The target is a putative ThiS family domain protein from bacteria, and the starting design is an antibody Fv that sits mainly against its helices. All structures and binding outcomes described here come from computation, not from measurement.

Target sequence: MTPSGGLAMNIVLSGVLQKYAQYQREHSLAAETVQEAIQLLVGRFPAMGNVLLDSAGHPRKVHRMFLNGHQISPEQVGQCVKQEDRLEILTAIAGG

Starting design: VH: QVQLVQSGAEVKKPGSSVKVSCKASGGTFSQDLISWVRQAPGQGLEYLGWIVITLDDTKYNEKFKGRVTITADKSTSTAYMELSSLRSEDTAVYYCARSDLIDGYMYPFAYWGQGTMVTVSS VL: DVVMTQSPLSLPVTLGQPASISCRSSQSLTLRSGVIFLYWFQQRPGQSPRRLIYKVSSRDSGVPDRFSGSGSGTDFTLKISRVEAEDVGVYYCMQSLLGRYTFGQGTKLEIK

The predicted pose of the binder on its target:
């Protein structure tokens, strides 16, 4: 449901990622950067951390991230987000 | 009421393995994060790893990677921790702990088992 | 990994007096949103640990209001406003950032 406190942005998960977040597609998070949004999502769902992040805590290359429709790279996770910004995380699980 | 009941004390020889069970009752086991911690005599708490039951997803303390295996059996609501290649330094009380869910977040170590003493001696 | 350092390691206290336990992390635990994954545990002699506080300052059910947590960044504090005999034990802080849990070394609280 709605997170407690603060400005809310949304993470939208691809179908294969939804199972790691209790099958919920959209997540409202009181975050101020992309990195913080990911950290909060992992705080809700620890198993998401293994799927999304490498051992150093950086997004794995298999995931593509789109902030308001514009692709961002793992180096851009420090980017600020605003209320109602939308971060889509898509996973290419070909060849697995 | 949430309860975690662990298997009984074990005495093991160096080089062997031990498998400690943790049976959960109450709450919804399939949504749980079960964590394992140990405490050597007179020492502090040391994290071993966790499992998210529904996903069979684990994370281990790097110090123990390669020696610790955490599993679960949903049909019996039981989590297991196996530690291999035992040494005398592994003598400790081993605890399992269960998360709670508050406002959509999993917070670890909300409920604790009674502990299982594992003694490694020649 | 994040290292958690507690002080003092031994805390003798007179009944009815306040006690304060410090926990310092090797890196900041504070998100800009203000969310902090910092916890306090109590282990009475001969018992399993018990979670007292989650999210820096939120008391678990059944924890007396004489226990309070505070802090941000790298510095966190557990306070007991008036120590009672039942408070004897070892207190641990812990962090769960990125699902990797690390405990402080513990603070043994004793009645002097």
């Amino acid at each position: 449901m709605t997170p407690s406190g603060g400005l809310a942005m949304n993470i939208v998960l691809s179908g294969v990622l939804q199972k790691y977040a209790q099958y919920q597609r959209e997540h409202s998070l009181a975050a101020e950067t992309v990195q913080e949004a990911i950290q909060l999502l992992v705080g809700r769902f620890p198993a998401m951390g293994n799927v999304l992040l490498d051992s150093a805590g950086h997004p794995r290359k298999v995931h593509r991230m789109f902030l308001n429709g514009h692709q961002i790279s793992p180096e851009q996770v420090g980017q600020c987000v605003k209320q109602e910004d939308r971060l889509e995380i898509l996973t290419a699980i070909a060849g697995g | 009421q949430v309860q975690l009941v662990q298997s009984g004390a074990e005495v093991k020889k160096p080089g062997s393995s031990v498998k400690v069970s943790c049976k959960a009752s109450g709450g919804t086991f399939s949504q749980d994060l079960i964590s394992w911690v140990r405490q050597a005599p007179g020492q502090g708490l040391e994290y071993l790893g966790w499992i998210v039951i529904t996903l069979d997803d684990t994370k281990y303390n790097e110090k123990f990677k390669g020696r610790v295996t955490i599993t679960a059996d949903k049909s019996t609501s039981t989590a297991y921790m196996e530690l291999s290649s035992l040494r005398s330094e592994d003598t400790a009380v081993y605890y399992c702990a269960r998360s709670d869910l508050i406002d959509g977040y999993m917070y670890p170590f909300a409920y604790w088992g009674q502990g299982t003493m594992v003694t490694v001696s020649s | 990994d994040v290292v958690m350092t507690q002080s003092p390691l031994s805390l003798p206290v007179t009944l009815g007096q306040p006690a304060s336990i410090s926990c310092r992390s090797s890196q900041s635990l504070t998100l800009r949103s203000g969310v902090i994954f910092l916890y306090w545990f109590q282990q009475r002699p001969g018992q399993s640990p018990r979670r007292l506080i989650y999210k820096v300052s939120s008391r678990d059910s059944g924890v007396p209001d004489r226990f309070s947590g505070s802090g941000s960044g790298t510095d966190f504090t557990l306070k007991i406003s008036r120590v009672e005999a039942e408070d004897v034990g070892v207190y641990y802080c812990m962090q769960s950032l990125l699902g990797r849990y690390t405990f402080g070394q513990g603070t043994k609280l004793e009645i002097k």

Binder residues carry the prefix H: for the heavy chain or L: for the light chain, and target residues have none. Numbering is sequential along each chain and follows no antibody scheme.

At the centre of the interface, H:Y105 of CDR-H3 lies across L40, G43 and R44, while H:M106, H:L33 and H:W50 gather around P46. CDR-H2 also reaches K19, Y20 and A47 and hydrogen-bonds to N50. CDR-L1 covers the helical stretch from E36 to G43 and extends to E32 in a loop. Each variant is built on the best design so far, called the incumbent, and compared with it.

H:T58, in CDR-H2, hydrogen-bonds to N50 through its backbone. How does replacing it with leucine, H:T58L, change binding?

Result: Predicted binding stays about as it is, and the starting design remains the incumbent. Leucine makes the same backbone bond, which probably explains why the side chain matters little here.

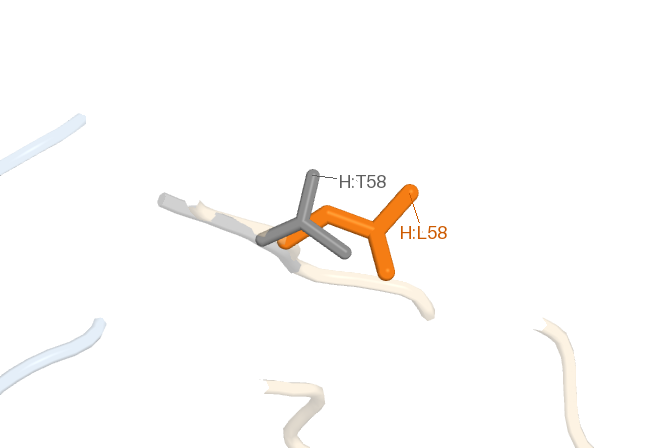
H:T58L is shown with the old side chain gray and the new one orange; target residues are blue in close-ups, but none is near enough to appear here. The close-ups each come from a single predicted structure, whose polar contacts are dashed; the text goes by what most predictions agree on, which may be fewer bonds.

L:L31, in CDR-L1, rests against E36, Q39 and L40. What is the verdict on L:L31N, which puts a polar amide of similar size there?

Result: Unfavorable, with weaker predicted binding, so leucine stays. The variant cannot be placed reliably on the target, leaving its contacts unknown. Leucine plausibly suits the nonpolar surface formed by L40 and the carbon stems of E36 and Q39, where an amide would be costly to bury.

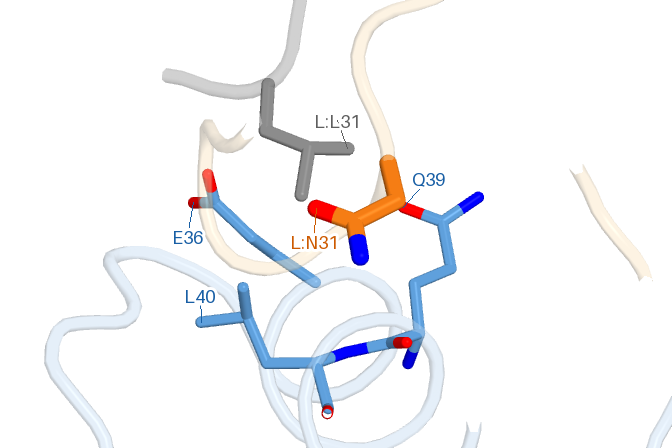
L:L31N is overlaid on the earlier design's pose, beside E36, Q39 and L40.

L:L98, in CDR-L3, only grazes Q39, V42, L53 and G57. Briefly, what does L:L98H do to binding?

Result: It impairs predicted binding severely and is dropped. No dependable pose emerges, and the faint original contacts do not explain so large a loss. One possibility is that a rigid, polar ring fits poorly next to V42 and L53.

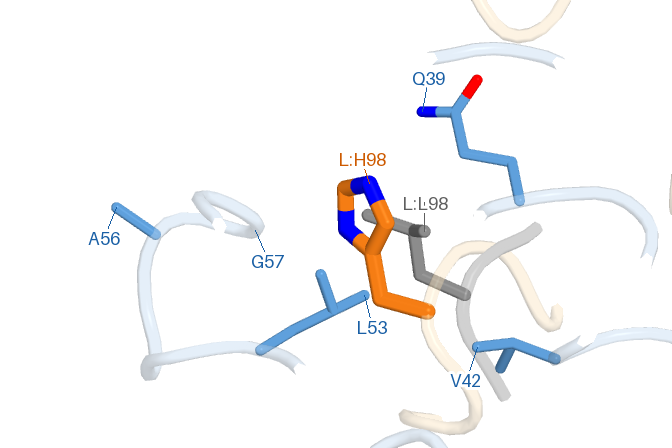
L:L98H is shown with Q39, V42, L53, A56 and G57.

H:Y105 spreads its ring over L40, G43 and R44. After H:Y105L, which is hydrophobic but not aromatic, how well does the design bind?

Result: Probably far less well than before, and the incumbent stands. The modelled placement is too uncertain to give new contacts. Glycine has no side chain, so G43 leaves a shallow patch on the helix, and a flat ring may cover it better than a branched leucine can.

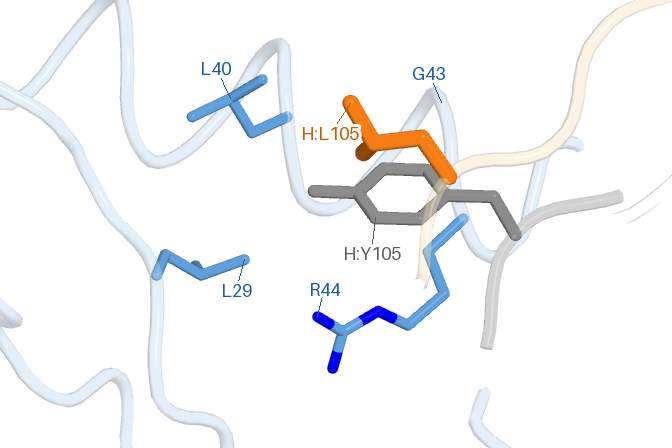
H:Y105L is shown with L29, L40, G43 and R44.

H:Y105V replaces the same ring over L40, G43 and R44 with the shorter valine. Does it leave binding unchanged?

Result: No, predicted binding falls sharply, and tyrosine is retained. Again there is no trustworthy pose. Valine presumably lacks the reach and breadth to span these residues.

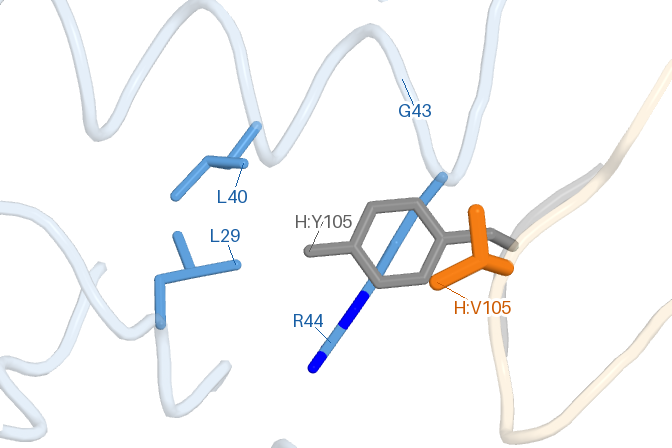
H:Y105V is superimposed on the earlier design's pose, near L29, L40, G43 and R44.

L:R32, in CDR-L1, lies against E32 and forms a salt bridge with it, while its backbone hydrogen-bonds to E36. How does trimming it with L:R32A change binding?

Result: It boosts predicted binding, and this variant becomes the incumbent. Alanine still touches E32, but the salt bridge is gone, and this model also lacks the backbone bonds from this position and L:S33 to E36. The contacts alone do not account for the gain. An exposed salt bridge may repay little of the cost of immobilizing arginine and stripping water from the charges.

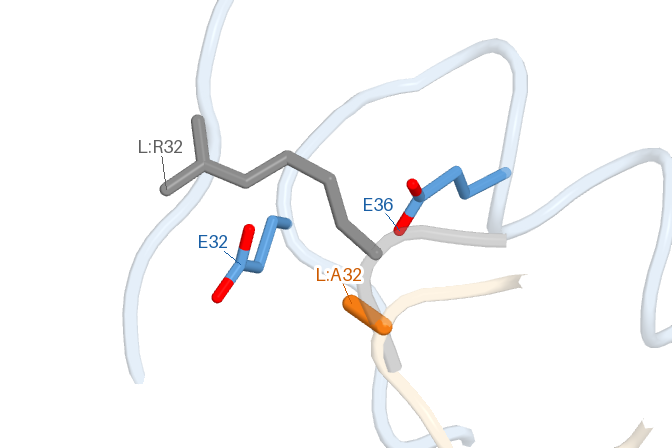
L:R32A is shown with E32 and E36.

L:F37, also in CDR-L1, sits against G43. What is the verdict on exchanging its ring for a flexible amide with L:F37Q?

Result: Strongly unfavorable, with much weaker computed binding, so phenylalanine stays. Where this variant would sit is unclear. The helix surface at G43 seems to need a broad nonpolar cover, which glutamine would not supply.

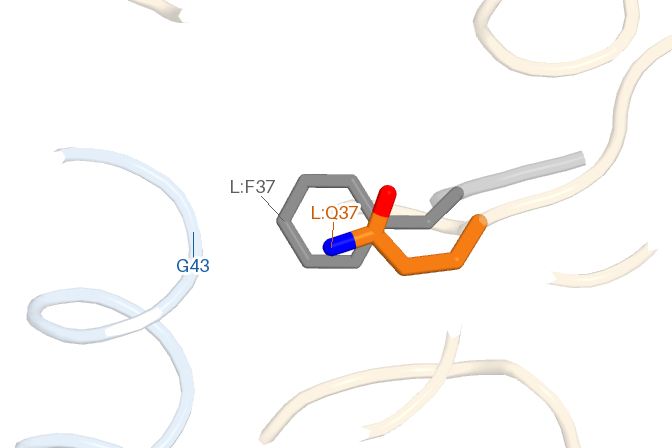
L:F37Q is overlaid on the earlier design's pose, next to G43.

H:G104, in CDR-H3, has no side chain and only brushes R44. In short, what does the bulky replacement H:G104W do to binding?

Result: It impairs predicted binding and is not kept. Tryptophan touches M1, T2, P3, L29 and R44, hydrogen-bonds to the backbone of M1, and bonds to R44 through its own backbone. H:L101 now meets R44 too. These additions do not explain the decline, though holding the target's possibly mobile N-terminus in place, or fitting so large a ring, may cost more than the contacts return.

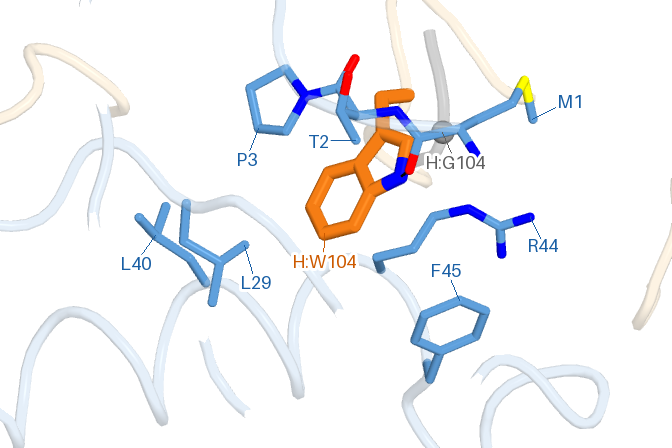
H:G104W is shown with M1, T2, P3, L29, L40, R44 and F45.

H:D57, in CDR-H2, touches A47 and N50 and hydrogen-bonds to the latter. After H:D57S, how well does the design bind?

Result: Probably better than before, and H:D57S joins L:R32A in the incumbent. Serine gives up the close packing against N50 but keeps the hydrogen bond and the contact with A47. A small neutral hydroxyl likely does the useful work without the penalty of partly burying a charge.

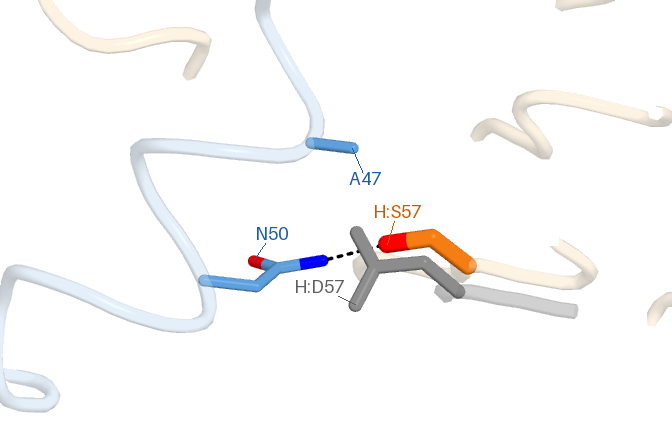
H:D57S is shown with A47 and N50.

In the incumbent, H:M106 of CDR-H3 leans on P46, and its backbone hydrogen-bonds to the backbone of G43. Does H:M106V leave binding unchanged?

Result: No, predicted binding goes up, and the replacement is carried forward. Valine makes the same contacts, so they offer no direct explanation. Being branched close to the backbone and less flexible than methionine, it may steady the loop and lose less freedom on meeting P46.

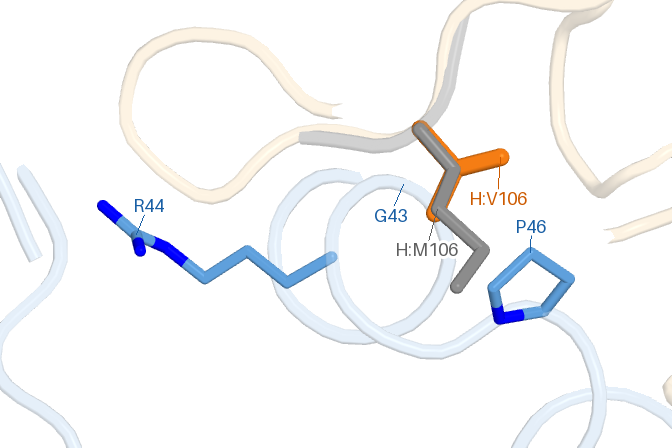
H:M106V is shown with G43, R44 and P46.

H:Y105 still covers L40, G43 and R44 in this new incumbent. How does H:Y105F, which removes only the hydroxyl, change binding?

Result: It leaves computed binding much as it is, so the incumbent keeps tyrosine. Phenylalanine covers the same residues. Set beside the leucine and valine variants, this suggests that the ring does the work and the hydroxyl is dispensable.

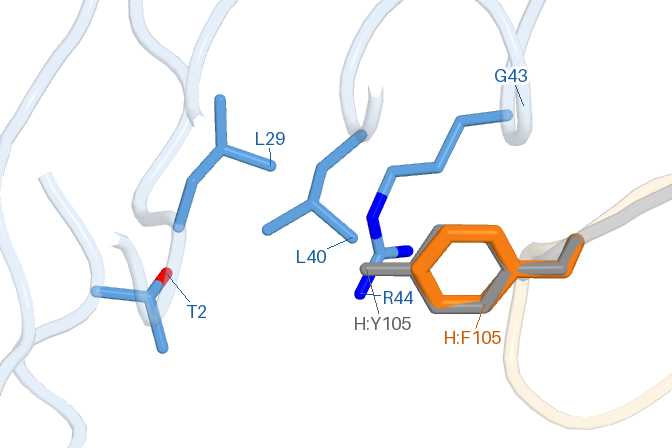
H:Y105F is shown with T2, L29, L40, G43 and R44.

What is the verdict on H:Y105V when the ring over L40, G43 and R44 is replaced in a design that now carries L:R32A, H:D57S and H:M106V?

Result: Unfavorable, with far weaker predicted binding, and the incumbent is unchanged. Of those partners, valine reaches only R44. The backbone bond of H:V106 moves from G43 to R44, and A47 loses contact with H:S57 while gaining it with H:W50. The ring therefore appears both to cover the helix and to keep its neighbours aligned.

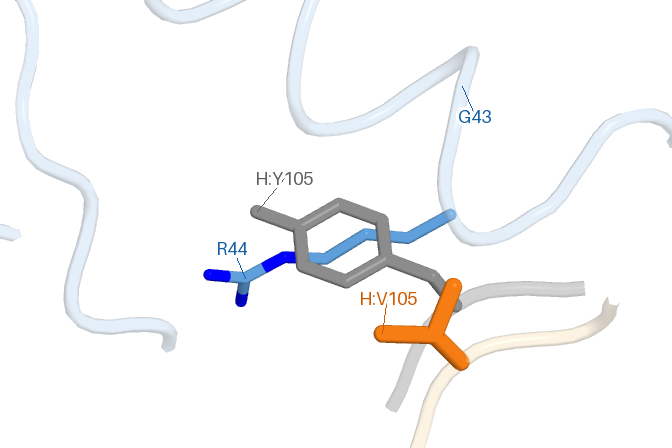
H:Y105V is shown near G43 and R44, with the previous binder overlaid on the new pose.

L:R100, in CDR-L3, hydrogen-bonds in the incumbent to the backbone of S55, in a target loop. Briefly, what does the uncharged replacement L:R100Q do to binding?

Result: No real effect is predicted, and arginine stays. Glutamine makes no lasting contact with the target, which suggests that the bond to S55 contributes little.

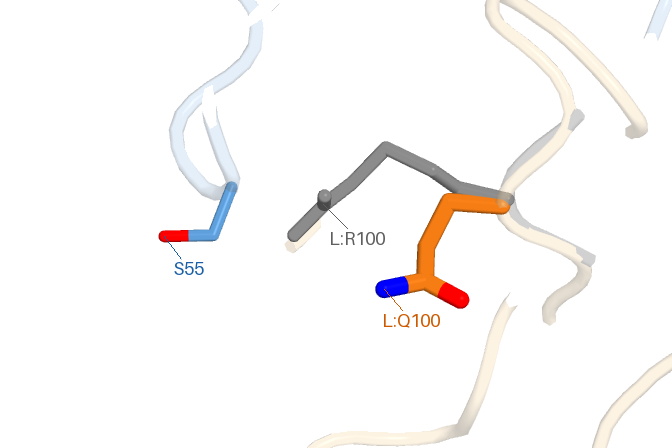
L:R100Q is shown with S55.

L:R100K replaces that same arginine, bonded to the S55 backbone, while preserving its positive charge. How well does the design bind afterwards?

Result: Probably about as well as before, so the incumbent holds. Lysine keeps the bond to S55, and L:L98 settles against V42. Since arginine, glutamine and lysine fare alike, neither the charge nor the bond seems essential.

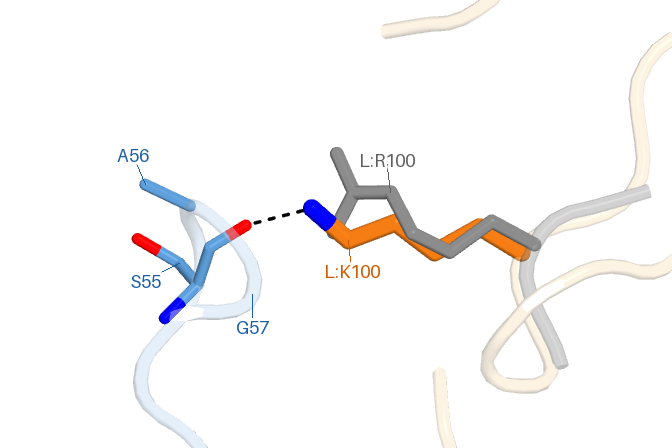
L:R100K is shown with S55, A56 and G57.

H:G104Y places a phenol ring at the CDR-H3 glycine that lightly touches R44. Does it leave binding unchanged?

Result: Yes, predicted binding is essentially unchanged, and glycine is retained. Tyrosine lies against M1 and R44. It may be easier to accommodate than the larger tryptophan, but neither ring turns its added contacts into a benefit.

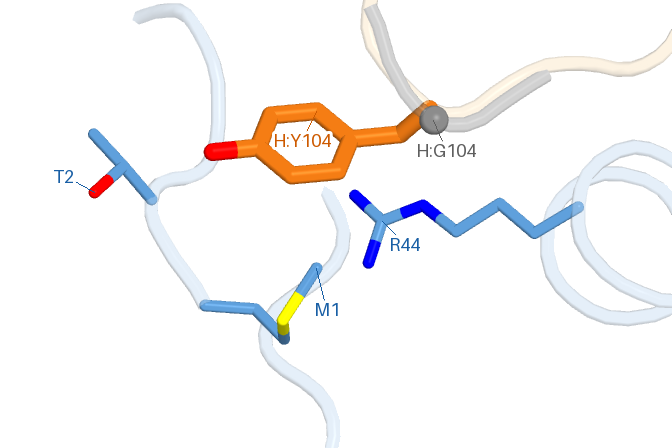
H:G104Y is shown with M1, T2 and R44.

The best design in the series carries L:R32A, H:D57S and H:M106V. Its predicted binding is far better than that of the starting design, and its interface is modelled with confidence.

Final design: VH: QVQLVQSGAEVKKPGSSVKVSCKASGGTFSQDLISWVRQAPGQGLEYLGWIVITLDSTKYNEKFKGRVTITADKSTSTAYMELSSLRSEDTAVYYCARSDLIDGYVYPFAYWGQGTMVTVSS VL: DVVMTQSPLSLPVTLGQPASISCRSSQSLTLASGVIFLYWFQQRPGQSPRRLIYKVSSRDSGVPDRFSGSGSGTDFTLKISRVEAEDVGVYYCMQSLLGRYTFGQGTKLEIK

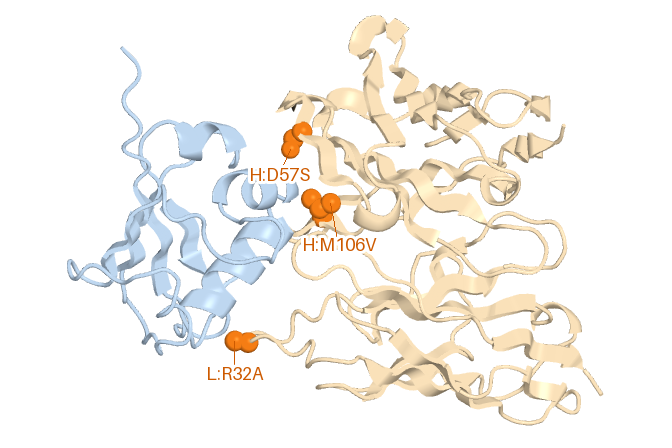
The final complex is shown with the target pale blue, the binder pale orange, and the side chains changed by L:R32A, H:D57S and H:M106V as orange spheres.

The predictions favor a binder that covers the target's helical face from E36 to P46 with well-fitted nonpolar side chains. The patch around G43 calls for aromatic rings: tyrosine or phenylalanine at H:105, and phenylalanine at L:37. Leucine is preferred at L:31, beside L40, and at L:98, beside Q39 and L53. Around this core, compact residues are favored, with valine at H:106 against P46, serine at H:57 bonding to N50, and alanine at L:32 next to E32.

H:58 and L:100 tolerate the replacements tried, and H:104 accepts glycine or tyrosine. The predictions argue against leucine or valine at H:105, the polar replacements tried at L:31, L:37 and L:98, and tryptophan at H:104. On this surface, a salt bridge or a larger contact area does not by itself bring stronger predicted binding.